Target, an ASCH domain-containing protein: MSLLFQPEHVEQIRSGEKTATRRDWSENYNPPRAGTVQMATESLFESDEECECYIRIKDIYEQPLGEMTARDAEREGGYTLEEFRKKWEEINDEWDPDKVVTAVEFEYVGRSRPTKQVSQVE

Starting binder, a nanobody (VHH) of 118 residues: QWQLVESGGGLVQAGGSLRLSCTASGFTFSLFYMGWYRQTAGNEREWVAFINTGGTTFYADSVKGRFTISRDNAKNTVYLQMNSLKPEDTAVYYCAAFNGELDSKMHWGQGTPVTVSS

Computed backbone of the complex, before any changes:
């Protein structure tokens, strides 16, 4: 399973500046599970051989957009709340503070898929 | 208000070239990944090429080395240069737009037919 990002956000993930993403997934979409490693891709068809950004999912929860904090926006890639709202509006044509979206929190874990050593310790 | 309009399709002899264009309106073009898909009668749409917002390109194996995708953000246009065309490239070609991060829907154009005769 992978998560698609804009290229500048992939660079921010590698630097640690981006540690969360908000998604307006349909009810039929199966979100990633906490604890799993995902590809953070720049392409819909990017393979493990091509991917250079891997993230571990730390937490997944639902949040109304209007309940985002300044820290939430910072974790999206160094945004202020106003900057994030404007970016969201550019893509979605509206900002509805009552709209519930999925927040995915994660950490960068490397340019290649990590070994299973961490899962074996657990 | 989303619009993707393809053009440049037509009839061409095998070994020839065509350049497809897709002009977008109603959204911020530079924030979207752009792609080309194709479809033959009775089959699912097949991915052909993809270009991200930073200009990195990706191709299906069947078209690598023959097709080139590019974009011009100032003109809200994505292109597909198709060289060394084969009869199996005959299809309706669709432009697609996808943010994939903050909007998970794939947005489609109407399609432009391409026929490659032997």
């Amino acid at each position: 399973m992978s998560l698609l990002f804009q290229p500048e956000h992939v660079e921010q993930i590698r630097s640690g500046e981006k540690t969360a993403t908000r998604r307006d997934w349909s009810e039929n979409y199966n979100p990633p599970r906490a604890g799993t490693v995902q590809m953070a891709t720049e392409s819909l068809f990017e393979s493990d051989e091509e991917c250079e950004c891997y993230i571990r999912i730390k937490d997944i929860y639902e949040q109304p957009l209007g309940e985002m904090t300044a820290r939430d926006a910072e974790r999206e890639g160094g945004y202020t709340l106003e900057e994030f709202r404007k970016k969201w509006e550019e893509i979605n044509d509206e900002w509805d503070p009552d709209k519930v979206v999925t927040a995915v929190e994660f950490e960068y874990v490397g340019r290649s898929r990590p070994t299973k050593q961490v899962s074996q310790v657990e | 208000q989303w619009q993707l309009v393809e053009s440049g399709g037509g009839l061409v002899q095998a070994g020839g070239s065509l350049r497809l264009s897709c002009t977008a309106s109603g959204f911020t073009f530079s924030l979207f990944y752009m792609g080309w898909y194709r479809q033959t009668a009775g089959n699912e749409r097949e991915w052909v090429a993809f270009i991200n917002t930073g200009g990195t390109t990706f191709y299906a194996d069947s078209v690598k080395g023959r097709f080139t995708i590019s974009r011009d953000n100032a003109k809200n246009t994505v292109y597909l240069q198709m060289n060394s065309l084969k009869p199996e490239d005959t299809a309706v070609y669709y432009c697609a737009a996808f943010n994939g991060e903050l909007d998970s829907k794939m947005h489609w154009g109407q399609g432009t037919p391409v026929t490659v005769s032997s």

The site brings together several stretches of the target: L4 through H9, the charged residues K18 and R23, a loop spanning E42 to F45, and a helix bearing W88, I91 and N92. The nanobody meets them with its three binding loops, CDR1, CDR2 and CDR3, plus framework residue W47. Numbering runs sequentially along each chain and follows no antibody scheme.

Every complex here is a computed structure, and effects on binding are estimated from those models, not measured. Each round makes substitutions in the parent sequence, meaning the best design so far, and is compared with it.

## Round 1: F58Y/G100R

Problem: What happens when F58Y adds a hydroxyl in CDR2 and G100R puts a long, positive side chain in CDR3?

Solution: The variant ranks lower. In the parent sequence, F58 rests against target S43, while G100 grazes target L4 and R23. The variant cannot be placed reliably on the target. Arginine might crowd this spot or repel target R23, but the substitutions are not tested separately.

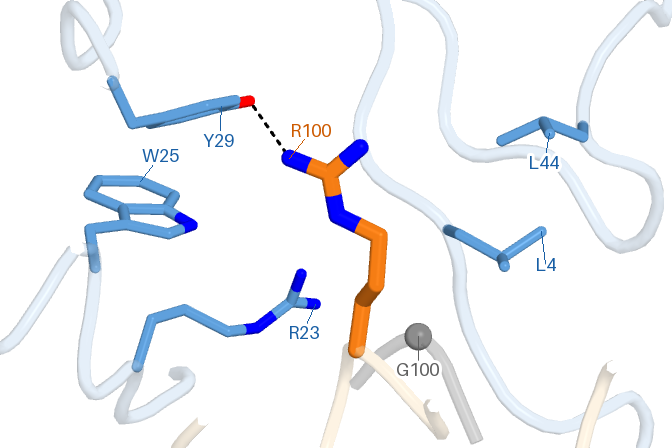
G100R near target L4 and R23, with the old side chain in gray, the new one in orange and target residues in blue. In every panel, a dashed line is a polar contact in that particular model; the text goes by what most predictions agree on, which may be fewer bonds.

## Round 2: N52L/F58L

Problem: How does CDR2 respond to a pair of leucines, N52L/F58L?

Solution: By the model, this design is less likely to bind. Binder N52 lies against target P7 and hydrogen-bonds to target E42, a bond that leucine's side chain cannot make. F58L also removes the ring beside target S43. Either loss could matter, though no dependable structure emerges to show it.

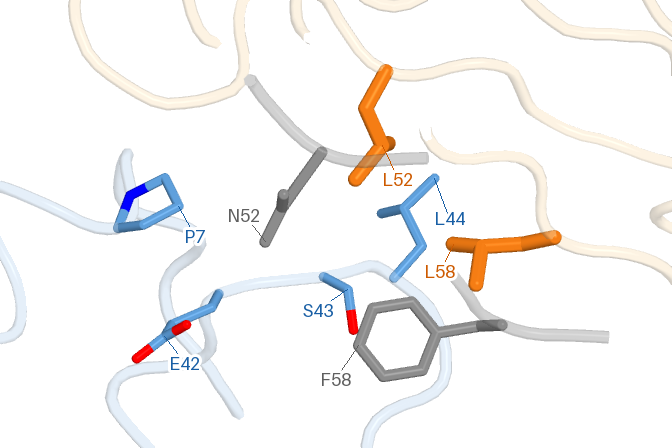
N52L/F58L beside target P7, E42, S43 and L44.

## Round 3: L31V/G54A/E101G

Problem: What comes of a substitution in each loop, L31V in CDR1, G54A in CDR2 and E101G in CDR3?

Solution: The design ranks lower, and its placement is uncertain. Binder L31 touches target E90 and I91, and G54 only skims target P7. Binder E101 is far more connected: it forms a salt bridge with target K18 and hydrogen-bonds to target H9 and the Q6 backbone. Losing that carboxylate is the likeliest cause, although it is not isolated.

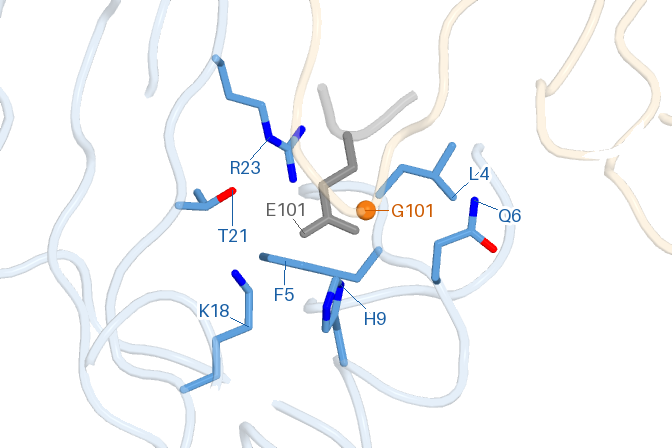
E101G among target F5, Q6, H9, K18 and R23.

## Round 4: F58Y/S104T

Problem: How does F58Y fare alongside S104T, which adds a methyl group in CDR3?

Solution: The modelled interface improves greatly, and this becomes the parent sequence. Where F58 simply leans on target S43, Y58 hydrogen-bonds to it and to the target L44 backbone, and lies against target L44 and F45. Where S104 hardly reaches target D24 and W25, T104 fits against both and hydrogen-bonds to D24. Both positions gain polar and nonpolar contact with little added bulk, so both may contribute.

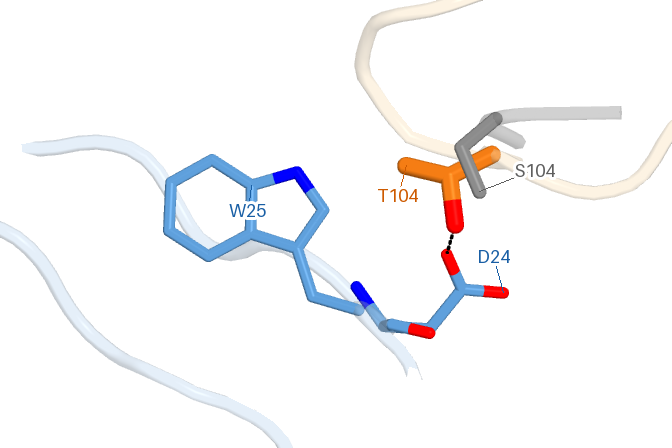
S104T next to target D24 and W25.

## Round 5: F32I/N99Y

Problem: F32I removes a ring from CDR1, and N99Y adds one to CDR3. Where does that leave the design?

Solution: It ranks far lower. Binder F32 and N99 both sit against target I91 in the parent sequence. Reshaping them together may spoil the fit to the helix, but the prediction is too uncertain to reveal new contacts.

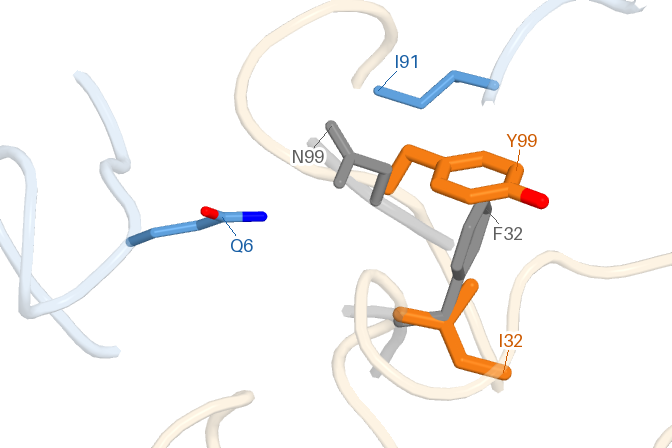
F32I/N99Y with target Q6 and I91.

## Round 6: L102G/D103H

Problem: What is the effect of L102G/D103H, at neighbouring CDR3 positions?

Solution: The modelled interface deteriorates. Binder L102 nestles against the hydrophobic target residues F84, W88 and I91, whereas glycine makes only glancing contact in that area. H103 touches target I91 and removes the negative charge that D103 holds near target D24. Any relief from repulsion seems to be outweighed by losing the leucine.

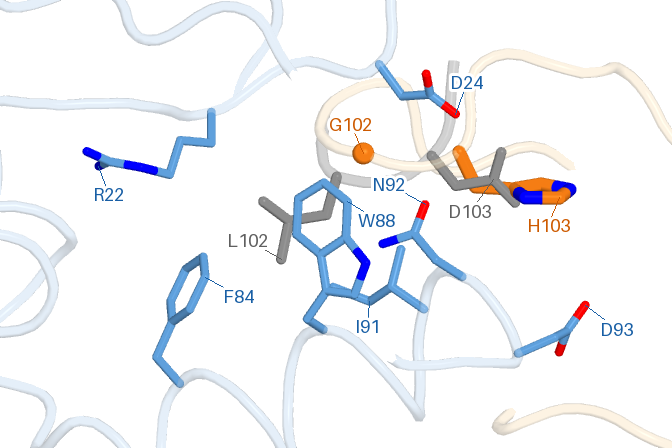
L102G/D103H near target D24, F84, W88, I91 and N92.

## Round 7: F27L/G100L

Problem: How do leucines in CDR1 and CDR3, F27L/G100L, change the prediction?

Solution: Binding becomes much less likely, by the model, which finds no trustworthy arrangement. Binder F27 only brushes target E90, while the G100 backbone hydrogen-bonds to target R23. Glycine may permit a close approach or a loop shape that leucine hinders, though F27 could also be supporting CDR1.

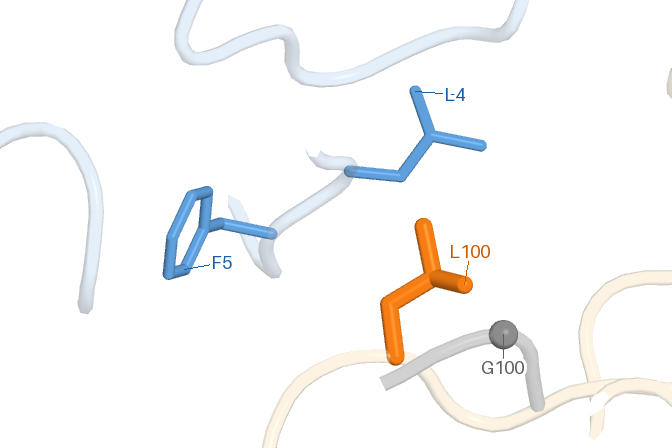
G100L beside target L4 and F5.

## Round 8: F98L/G100L/K105G

Problem: What follows when F98L/G100L/K105G redistributes bulk along CDR3?

Solution: The variant ranks far below the parent sequence, and the binder shifts on the target. L98 contacts target L4, where F98 contacts target L44. L100 reaches target L4 and Q6 but lacks glycine's backbone bond to target R23, and K105G removes a salt bridge with target D24. The new contacts apparently fail to replace those polar links.

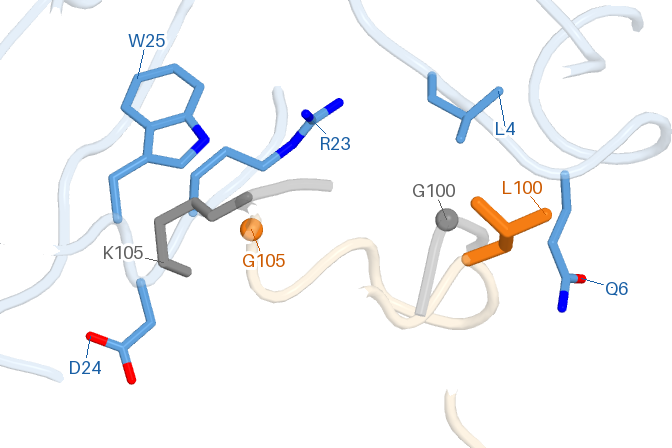
G100L/K105G near target L4, Q6, R23 and D24, with the old binder laid onto the new pose.

## Round 9: G100P/D103N

Problem: G100P restricts the CDR3 backbone, and D103N neutralises an acid. What is the net result?

Solution: The design is far less likely to bind, by the model, and has no reliable docked position. Asparagine should ease the repulsion between binder D103 and target D24, so suspicion falls on proline. Its ring may prevent the conformation in which G100 bonds to target R23.

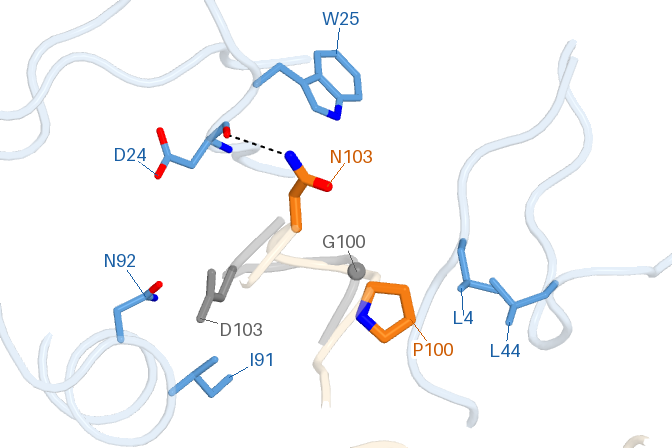
G100P/D103N with target L4, D24, W25 and N92.

## Round 10: Y33R/D103N

Problem: What if D103N is paired with Y33R in CDR1?

Solution: This pair ranks higher and is carried forward. N103 hydrogen-bonds to target N92 and no longer sets a like charge beside target D24. Binder R33 gives up tyrosine's contacts with target S43 and L44, keeps those with L4 and the E42 backbone, and adds Q6 and a bond to the F5 backbone. Binder T53 also gains a hydrogen bond to target Q6. Removing the repulsion plausibly helps, but its share cannot be separated.

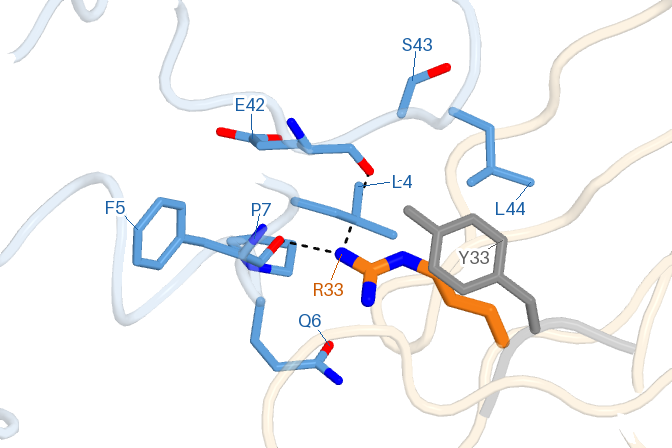
Y33R among target L4, F5, Q6 and E42 to L44.

## Round 11: T53R/Y58F/T104Y

Problem: How does the design take T53R/Y58F in CDR2 together with T104Y in CDR3?

Solution: Its modelled interface deteriorates sharply. R53 preserves the hydrogen bond to target Q6, but F58 loses tyrosine's contact with target S43 and scarcely meets that loop. Y104 reaches target R23, W25 and Y29 while giving up threonine's bonds to target D24. The losses at binder positions 58 and 104 look the most costly.

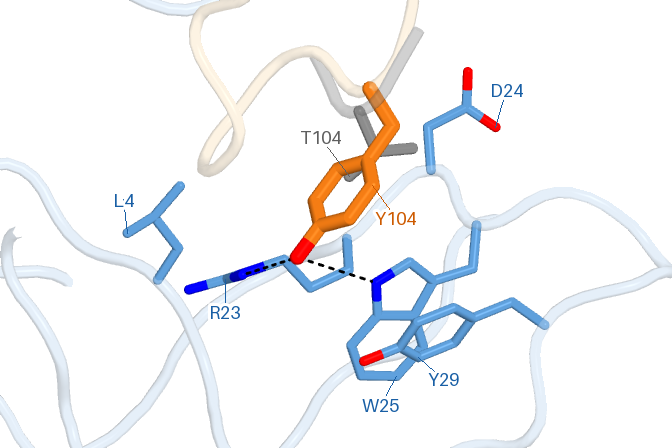
T104Y near target R23, D24, W25 and Y29.

## Round 12: F50R/N52R

Problem: What do two positive charges in CDR2, F50R/N52R, do to the ranking?

Solution: It drops a long way. Local contacts do not explain this: R50 meets target L44 and F45 more closely than F50 does, and R52 keeps the bond to the target E42 backbone. The cost may lie elsewhere, since binder L31, Y58 and N99 lose contacts with target E90, S43 and Q6, respectively.

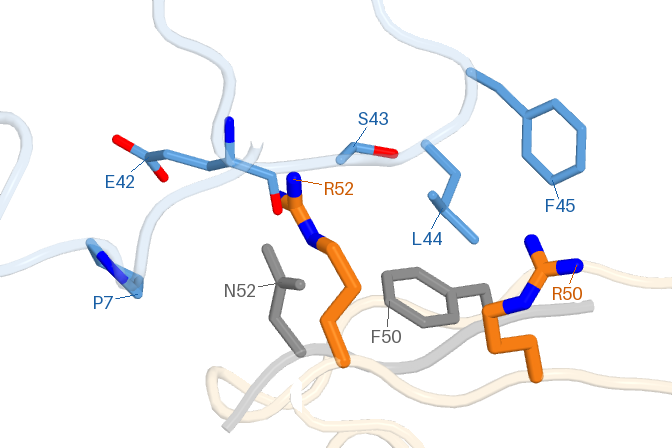
F50R/N52R along target E42 to F45.

## Round 13: R33Y/N103M

Problem: R33Y returns tyrosine to CDR1, and N103M places methionine in CDR3. How do they compare with the parent sequence?

Solution: They rank far lower. M103 touches target N92 without asparagine's hydrogen bond. Y33 regains target L44 but lacks arginine's bond to the target F5 backbone, and binder N52 and T53 lose their bonds to target E42 and Q6. A thinner polar network is a reasonable explanation.

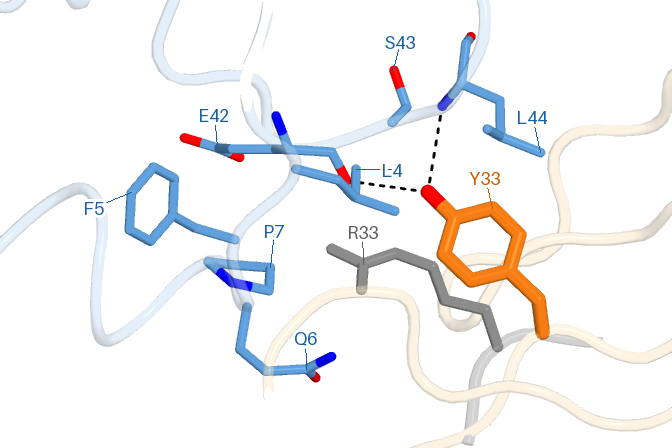
R33Y with target L4, F5, Q6, E42 and L44.

## Round 14: R33E/T53A/T104R

Problem: What results from reversing a charge and replacing two threonines, as R33E/T53A/T104R?

Solution: The model makes binding far less likely and cannot settle on a complex. E33 would bring an acid near target E42, A53 lacks the hydroxyl that bonds to target Q6, and R104 may be too long for threonine's place against target D24 and W25. Any of these could contribute.

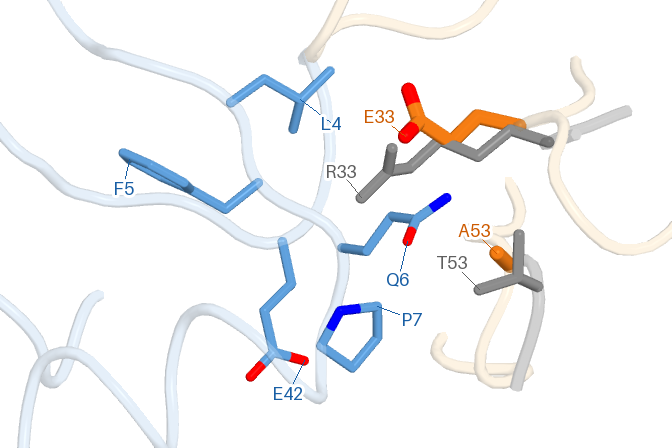
R33E/T53A near target F5, Q6 and E42.

## Round 15: F98Y/G100L

Problem: How does CDR3 handle an extra hydroxyl and an extra side chain, F98Y/G100L?

Solution: The modelled interface deteriorates markedly. L100 takes over the contacts that F98 makes with target L4 and L44, and Y98 has no consistent partner. Binder E101 also loses its salt bridge with target K18, and L102 its contact with target F84. This suggests that bulk at position 100 displaces its neighbours.

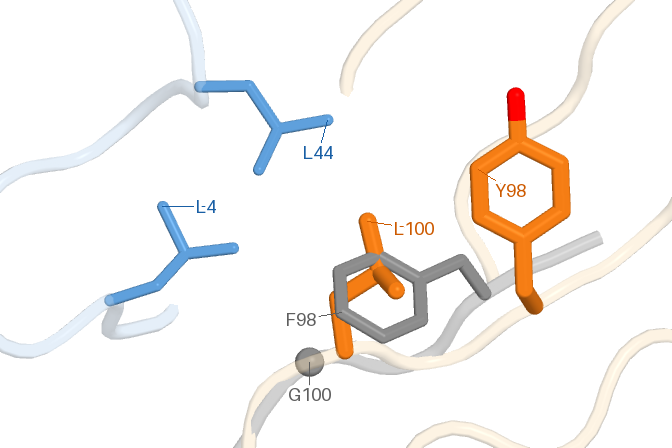
F98Y/G100L beside target L4 and L44.

## Round 16: R33Y/L102Y

Problem: Where do tyrosines in CDR1 and CDR3, R33Y/L102Y, place the design?

Solution: It ranks lower. Y102 keeps leucine's hydrophobic partners and adds target K87 and a backbone bond to target D24. However, binder T104 loses hydrogen bonds to that same D24, and Y33 lacks arginine's contact with target Q6. The larger ring at position 102 may gain its contacts at the expense of T104.

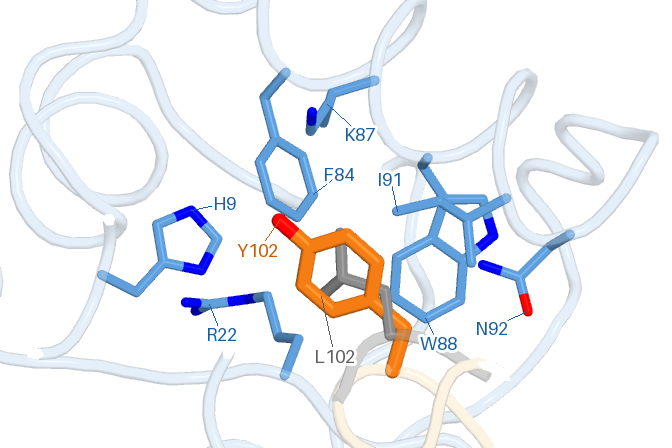
L102Y among target F84, K87, W88 and I91.

## Round 17: T28I/R33L/F98L

Problem: What happens with three aliphatic side chains, T28I/R33L in CDR1 and F98L in CDR3?

Solution: The design is more likely to bind, by the model, and the substitutions are kept. I28 touches target E90 as threonine does. L33 gives up arginine's hydrogen bonds and sits against target L4 and S43, while L98 keeps target L44 but leaves L4. Elsewhere, binder F50 gains target F45 and Y58 hydrogen-bonds to target E46, as L31 loses contact with the target helix. A closer fit to the target loop may explain the gain, with no single substitution clearly responsible.

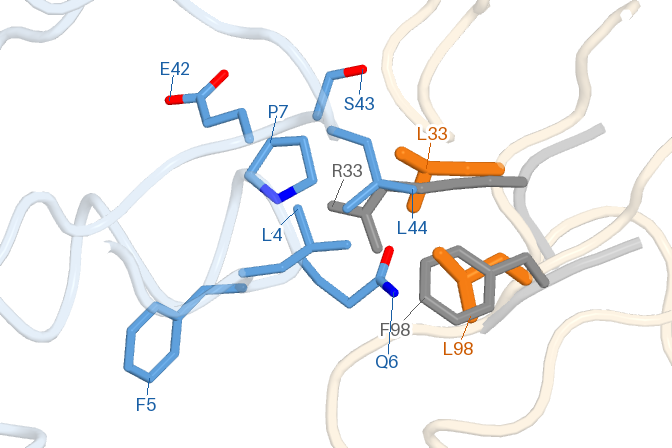
R33L/F98L near target L4, S43 and L44.

## The resulting design

The best design overall carries T28I/Y33L/F58Y/F98L/D103N/S104T. It ranks far higher than the start, and its interface is predicted with confidence.

Final sequence: QWQLVESGGGLVQAGGSLRLSCTASGFIFSLFLMGWYRQTAGNEREWVAFINTGGTTYYADSVKGRFTISRDNAKNTVYLQMNSLKPEDTAVYYCAALNGELNTKMHWGQGTPVTVSS

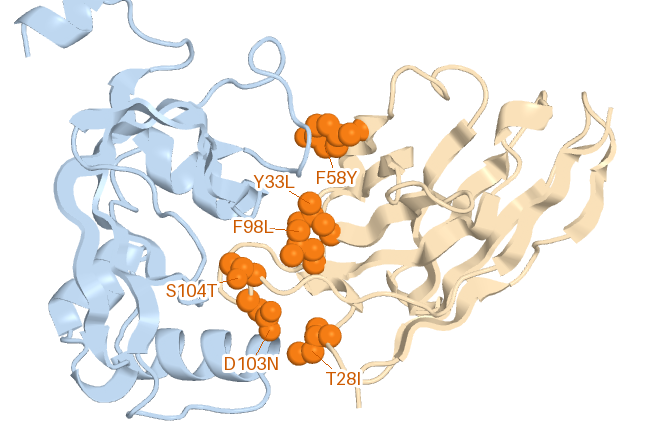
The whole final complex, with the target in pale blue, the binder in pale orange and side chains that differ from the start as orange spheres.

## What this target wants

Because substitutions always come in groups here, preferences at single positions are inferences. The predictions favor an interface centred on CDR3, with glycine at 100 beside target R23, glutamate at 101 for target K18 and H9, and leucine at 102 against target F84, W88 and I91. Compact polar residues follow: N103 bonds to target N92, and T104 fits target D24 and W25.

Along the target loop from E42 to E46, the predictions favor aromatic binder residues W47, F50 and Y58, with hydrogen bonds from Y58 and N52. Nearby, binder T53 bonds to target Q6. Leucines at binder positions 33 and 98 suit target L4 and L44, although position 33 also accommodates arginine.

The predictions argue against replacing binder G100, since every variant with arginine, leucine or proline there ranks lower. They also disfavor stripping the side chains from E101 or L102, placing acids at 33 or 103, and putting large residues at 104 or paired arginines at 50 and 52.